# Fitting a minibinder to a phosphorelay protein

The surface to be covered is a mostly helical face of a phosphorelay protein from Gammaproteobacteria, where hydrophobic side chains lie beside a patch of small residues and several charged groups. The binder, 71 residues long, meets it mainly through helices 1 and 3 and the loop before helix 3.

Target sequence: MNKNEQLDLNLLGDYLTNLGKPTLVKMIALYEQQVALYLQNIEQAIADESQSLWQEHCHKMKGAAGSVGLTQVHLLLVTLEKSTESFATKAAELDKLKSLNKKATAEFQQWLSK

Starting binder: MRRRRRRYRYRFKNEEARDQLDFLARLIREILEEEGIEFESEEEVIVWLLEVTDESLLRRFFDEVEVIDEA

Predicted structure:
């Protein structure tokens, strides 16, 4: 039984079959580039104390994470997008999100390199 | 390269599938445009995806995919 907590292996297997490894290498690189911008925008939403901007940018990152099969990042963002906790709590959650995203993308790249 | 495109009727499974496919389409567009394939809209990228992928991947995002015009 092939299970991975960080990666949706069925989706990524389908991508590998349909799109090929060189495309997936570029996909994760572009994902990381785009998500870095989303994370900056989430940080700015905290600084601005803006619930609407927090939700907007968490929503965008949630779609991105799901599209490349980062299941734990996606699940965290499902919770974070709807959160009404204080902005201090949101700041701590952003740190957790950054760490989880790094772990998940490293696992993606490790899986792809096999 | 110029070729006739099929026309498609498609329905996303849900809003999340649409959001995820939209992100994927933007990444694919960037990858393919770097290789010299140009697109005029995101919908053209979605049509490209519909044409190059098998049913397993398509059912990830869509409830329905139908070819309307196959000229």
């Amino acid at each position: 039984m092939n299970k991975n907590e960080q990666l949706d292996l069925n989706l990524l297997g389908d991508y590998l079959t349909n799109l090929g490894k060189p495309t997936l290498v570029k996909m994760i690189a572009l994902y990381e580039q785009q998500v870095a911008l989303y994370l900056q925008n989430i940080e700015q939403a905290i600084a601005d104390e803006s619930q609407s901007l927090w939700q907007e940018h968490c929503h965008k990152m949630k779609g991105a994470a799901g599209s490349v099969g980062l299941t734990q990042v996606h699940l965290l963002l499902v919770t974070l997008e709807k959160s009404t906790e204080s902005f201090a709590t949101k700041a701590a959650e952003l740190d957790k999100l950054k760490s989880l995203n790094k772990k998940a993308t490293a696992e993606f790249q490790q899986w792809l390199s096999k | 390269m110029r070729r006739r495109r099929r026309r498609y009727r498609y329905r996303f499974k849900n809003e999340e599938a649409r959001d995820q496919l939209d992100f994927l389409a933007r990444l694919i567009r960037e990858i393919l445009e770097e290789e010299g394939i140009e697109f005029e809209s995101e919908e053209e990228v979605i049509v490209w995806l519909l044409e190059v992928t098998d049913e397993s991947l398509l059912r990830r995002f869509f409830d329905e995919v139908e070819v309307i015009d196959e000229a």

All structures and binding effects here are computed predictions, so experiments might show something different. Each variant makes one swap in the baseline, the best design so far.

## Helix 1 and the hydrophobic face

If F23→M were adopted in binder helix 1, would it be worth keeping? No, predicted binding declines with it. The phenylalanine lies against target Y31, Q34, A64 and S67. Methionine keeps the last two and reaches target G63, but loses Y31 and Q34, suggesting that a flexible chain spans this site less well than a flat ring.

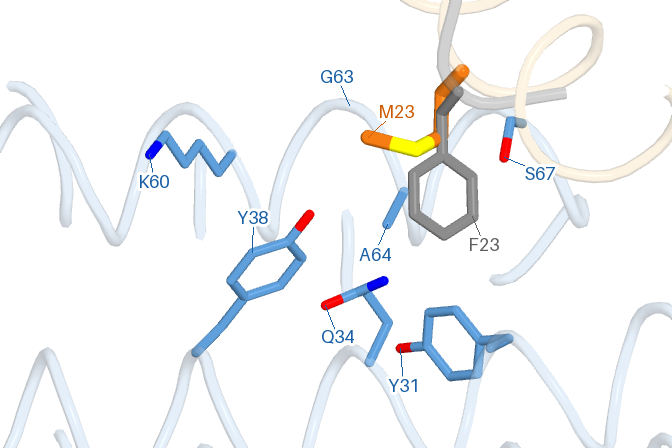
F23→M is shown with the old side chain gray, the new one orange, and target residues, including Y31, Q34 and A64, blue. These views use one predicted model apiece and draw its polar contacts as dashes; the text goes by what most predictions agree on, which may be fewer bonds.

Would the F23→R variant bind less well than the baseline? Yes, far less well, by prediction. Arginine hydrogen-bonds to target Y38 and meets K60 and G63, but gives up all the ring's partners, while binder Q20 loses target G63. The new polar bond apparently cannot repay the lost packing.

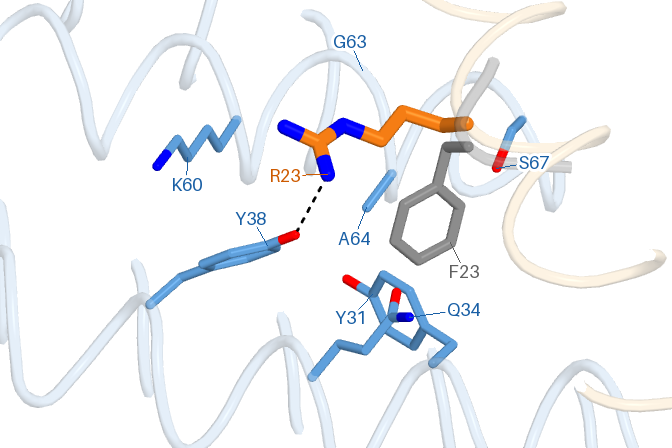
F23→R is shown near target Y31, Y38, K60 and G63.

What does I31→Q, farther along helix 1, do to affinity? It sharply reduces the predicted affinity. Isoleucine nestles among target K26, M27 and L30, whereas glutamine holds only K26, adding a hydrogen bond. The salt bridge to that lysine shifts from binder E35 to E34, binder L24 loses target M27, and binder I28 gains target L19. A polar amide seems poorly suited to this greasy patch.

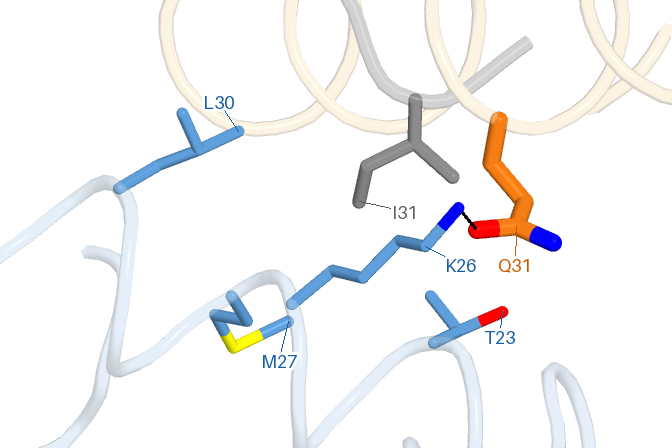
I31→Q is shown with target T23, K26, M27 and L30.

## Helix 3

Is S56→R in binder helix 3 harmful or helpful? Helpful, according to the prediction. Serine hydrogen-bonds to target D14, while arginine both rests against it and forms a salt bridge. Pairing opposite charges probably explains the gain, and R56 joins the baseline.

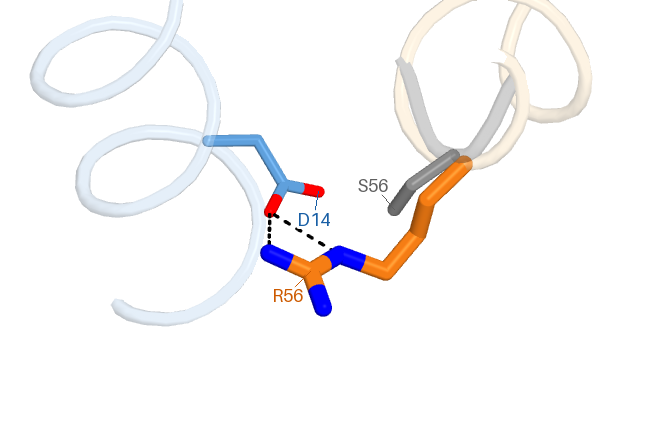
S56→R is shown beside target D14.

## Along helix 1

What is the expected effect of F23→L on binding? It is expected to diminish it greatly. Leucine touches target G63 and A64 but misses Y31, Q34 and S67. Binder Q20, R26 and L27 also lose their respective contacts with target G63, Y38 and M27. Hydrophobicity alone appears insufficient without the ring's reach and shape.

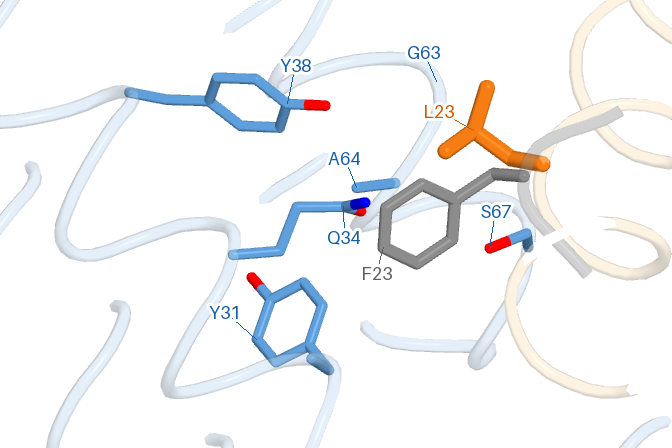
F23→L is shown among target Y31, Q34, G63, A64 and S67.

Is the Q20→T variant a poorer binder than the baseline? Yes, it is modelled as poorer. Glutamine stretches across the target's small G63, G66 and S67, and the shorter threonine misses G63. Binder F23 also trades target Y31 for Y38 and G63, while binder E16 settles against target H74. Glutamine's length may both cover the shallow patch and help position the neighboring ring.

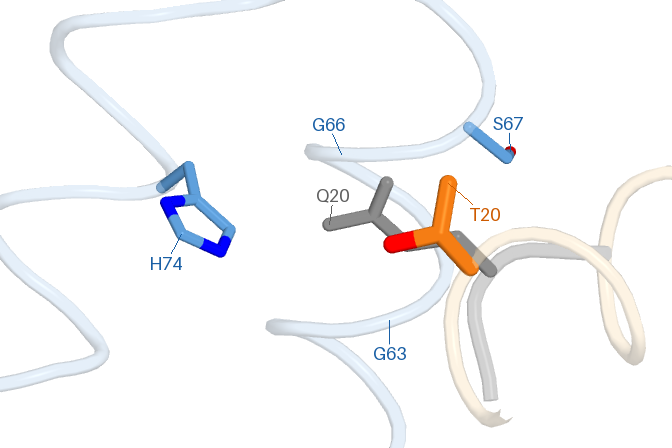
Q20→T is shown with target G63, G66, S67 and H74.

If I28→L were adopted, would it be worth keeping? Not especially, since predicted binding barely changes. Either helix 1 side chain only grazes target L19, T23 and M27, so moving the branch point probably matters little. The baseline keeps I28.

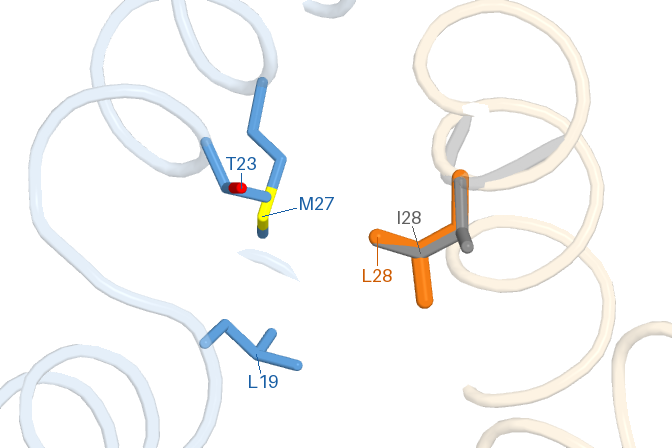
I28→L is shown near target L19, T23 and M27.

Would the R26→N variant bind less well than the baseline? No, it is predicted to bind about as well. Arginine reaches from helix 1 to hydrogen-bond with target Y38, while asparagine makes no lasting contact. That bond seems to add little, perhaps because water can replace it. R26 stays.

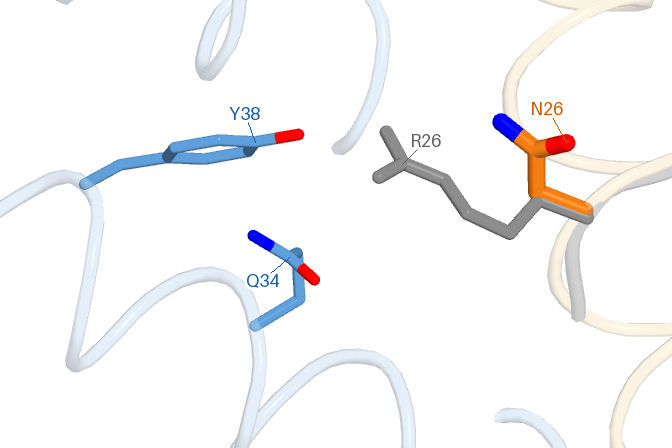
R26→N is shown with target Q34 and Y38.

What does I31→W do to affinity for the target? It lowers the computed affinity steeply. Despite its size, tryptophan keeps only target K26, losing M27 and L30. Binder L24 and R26 lose target M27 and Y38, respectively, and the salt bridge again passes from binder E35 to E34. The large ring probably cannot fit where isoleucine sits.

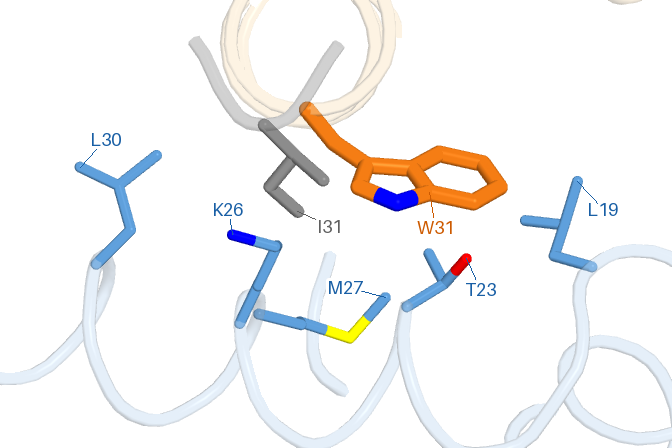
I31→W is shown amid target residues including K26, M27 and L30.

Does E16→R, early in helix 1, help or harm? It harms predicted binding severely. Glutamate, hydrogen-bonded to target H74 in the starting design, only brushes K62 and H74 in this baseline. Arginine leans on H74, and binder Q20 gains a backbone hydrogen bond with target S67, but binder Q20, F23 and L27 lose target G63, Y31 and M27, respectively. A positive charge near target K62 may unsettle the helix's placement.

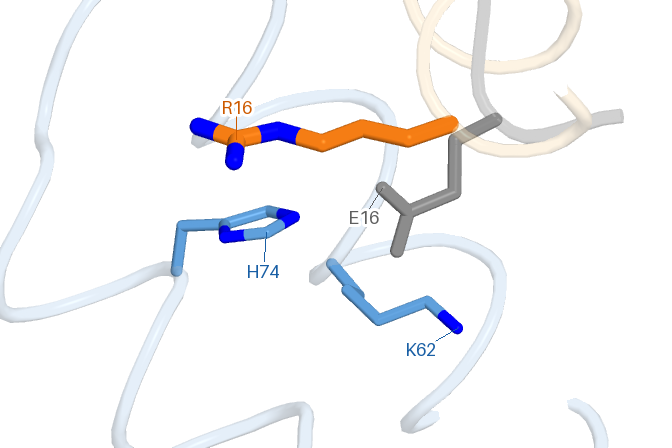
E16→R is shown beside target K62 and H74.

## The loop before helix 3

What effect on binding should be expected from T53→S? It is expected to enhance it. Threonine in this binder loop presses against target N18, whereas serine hardly reaches it, and binder D54 now packs there instead. Removing a methyl group may let the loop settle, though the contacts only partly explain the gain. S53 joins R56 in the baseline.

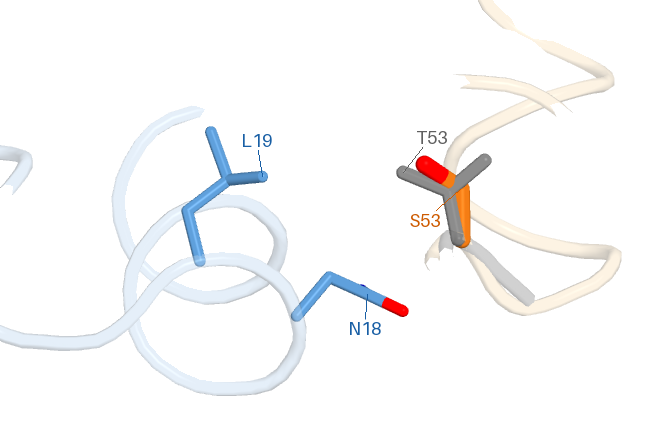
T53→S is shown with target N18 and L19.

## The middle of helix 1

Is the E30→R variant a poorer binder than the baseline? No, it is predicted to be about equivalent. Both side chains lie against target L30, presumably through their carbon stems, which would make the charge at the tip unimportant. E30 is retained.

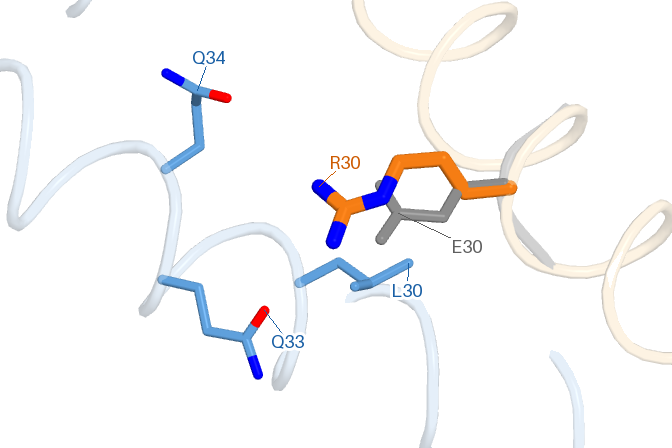
E30→R is shown near target L30, Q33 and Q34.

Would L24→W be worth adopting? No, modelled binding falls a long way. Leucine contacts target Y15 and M27, while tryptophan keeps Y15 and exchanges M27 for L19. Binder L27 and I31 lose target M27 too, and binder F23 loses target S67. The extra bulk likely wedges the surfaces apart.

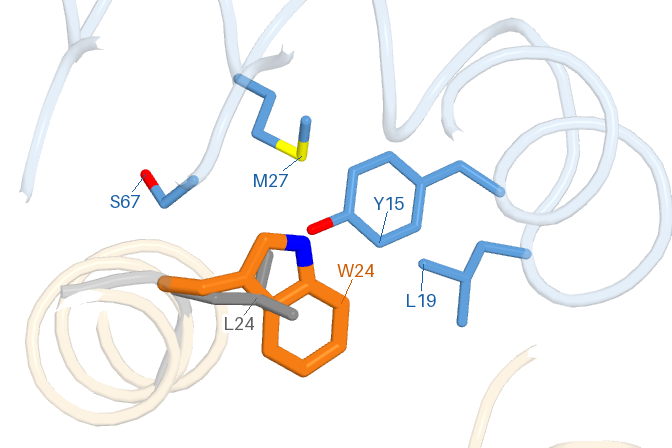
L24→W is shown with target Y15, L19, M27 and S67.

## Around the binder's helices

Would the L58→A variant bind less well than the baseline? No, about as well, by prediction. Neither side chain at this helix 3 position holds a contact with the target. Binder D54 stops packing against target N18 at no evident cost, a reason for caution about crediting that contact for the T53→S gain. L58 stays.

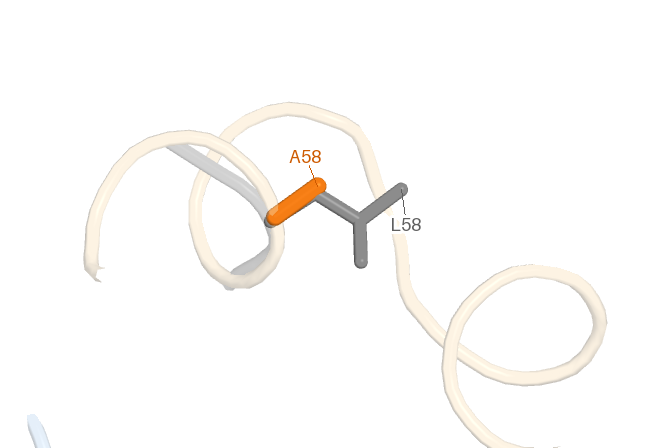
L58→A is shown with no target residue close enough to draw.

What does I31→K in helix 1 do to affinity? It cuts the predicted affinity heavily. Lysine keeps target K26 but leaves M27 and L30 for P22 and T23. Once more, binder L24 loses target M27, and binder E34 takes over the salt bridge from E35. Glutamine, tryptophan and lysine share these losses, pointing to disrupted hydrophobic fit more than to charge alone.

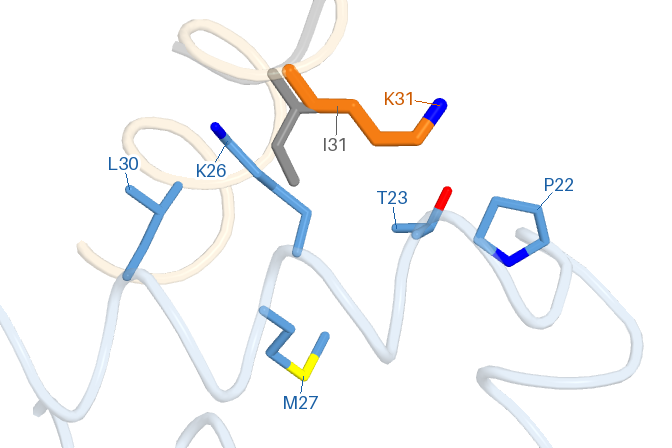
I31→K is shown with target P22, T23, K26, M27 and L30.

Is E40→D, in a binder loop, harmful or helpful? Neither, the prediction suggests. The swap shortens the side chain and preserves its charge, and neither form steadily engages the target. The baseline keeps E40.

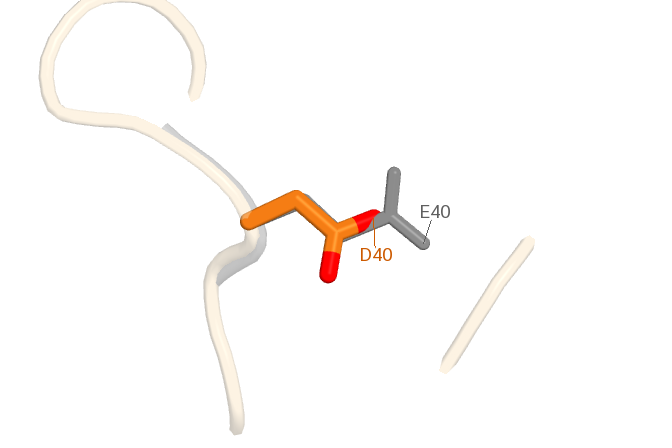
E40→D is shown without target residues, as none lies near enough.

What is L50→I, in binder helix 2, expected to do to binding? It is expected to have little effect. Neither isomer makes a persistent target contact, and the loss of packing between binder D54 and target N18 again carries no clear penalty. L50 stays.

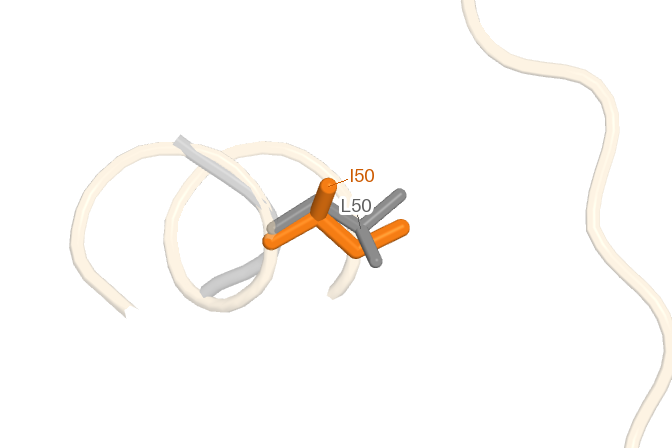
L50→I is shown with no target residue in drawing range.

## The whole interface

The best design carries T53→S and S56→R, and it is predicted to bind far better than the starting binder, with a confidently modelled interface.

Final binder: MRRRRRRYRYRFKNEEARDQLDFLARLIREILEEEGIEFESEEEVIVWLLEVSDERLLRRFFDEVEVIDEA

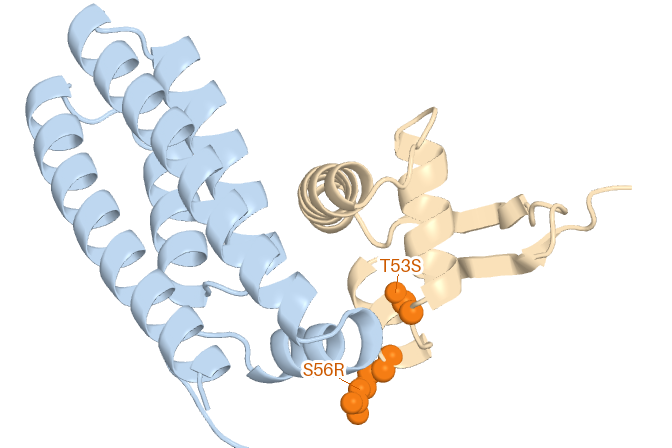
The final complex is shown with the target pale blue, the binder pale orange, and the side chains from T53→S and S56→R as orange spheres.

The predictions favor a closely fitted binder helix 1: an aromatic F23 spanning target Y31, Q34, A64 and S67, a long Q20 over the glycine patch, and medium-sized aliphatic L24 and I31 around target M27. Beyond it, they favor a small serine at binder position 53 near target N18 and a positive R56 opposite target D14. Salt bridges from binder E35 and R60 to target K26 and D8 are also present, though no swap tests them directly.

The predictions argue against replacing the binder's ring at 23 with a nonaromatic chain, shortening 20, putting tryptophan at 24 or 31, making 31 polar, or turning the acidic 16 positive. The swaps tried at binder positions 26, 28, 30, 40, 50 and 58 make little predicted difference.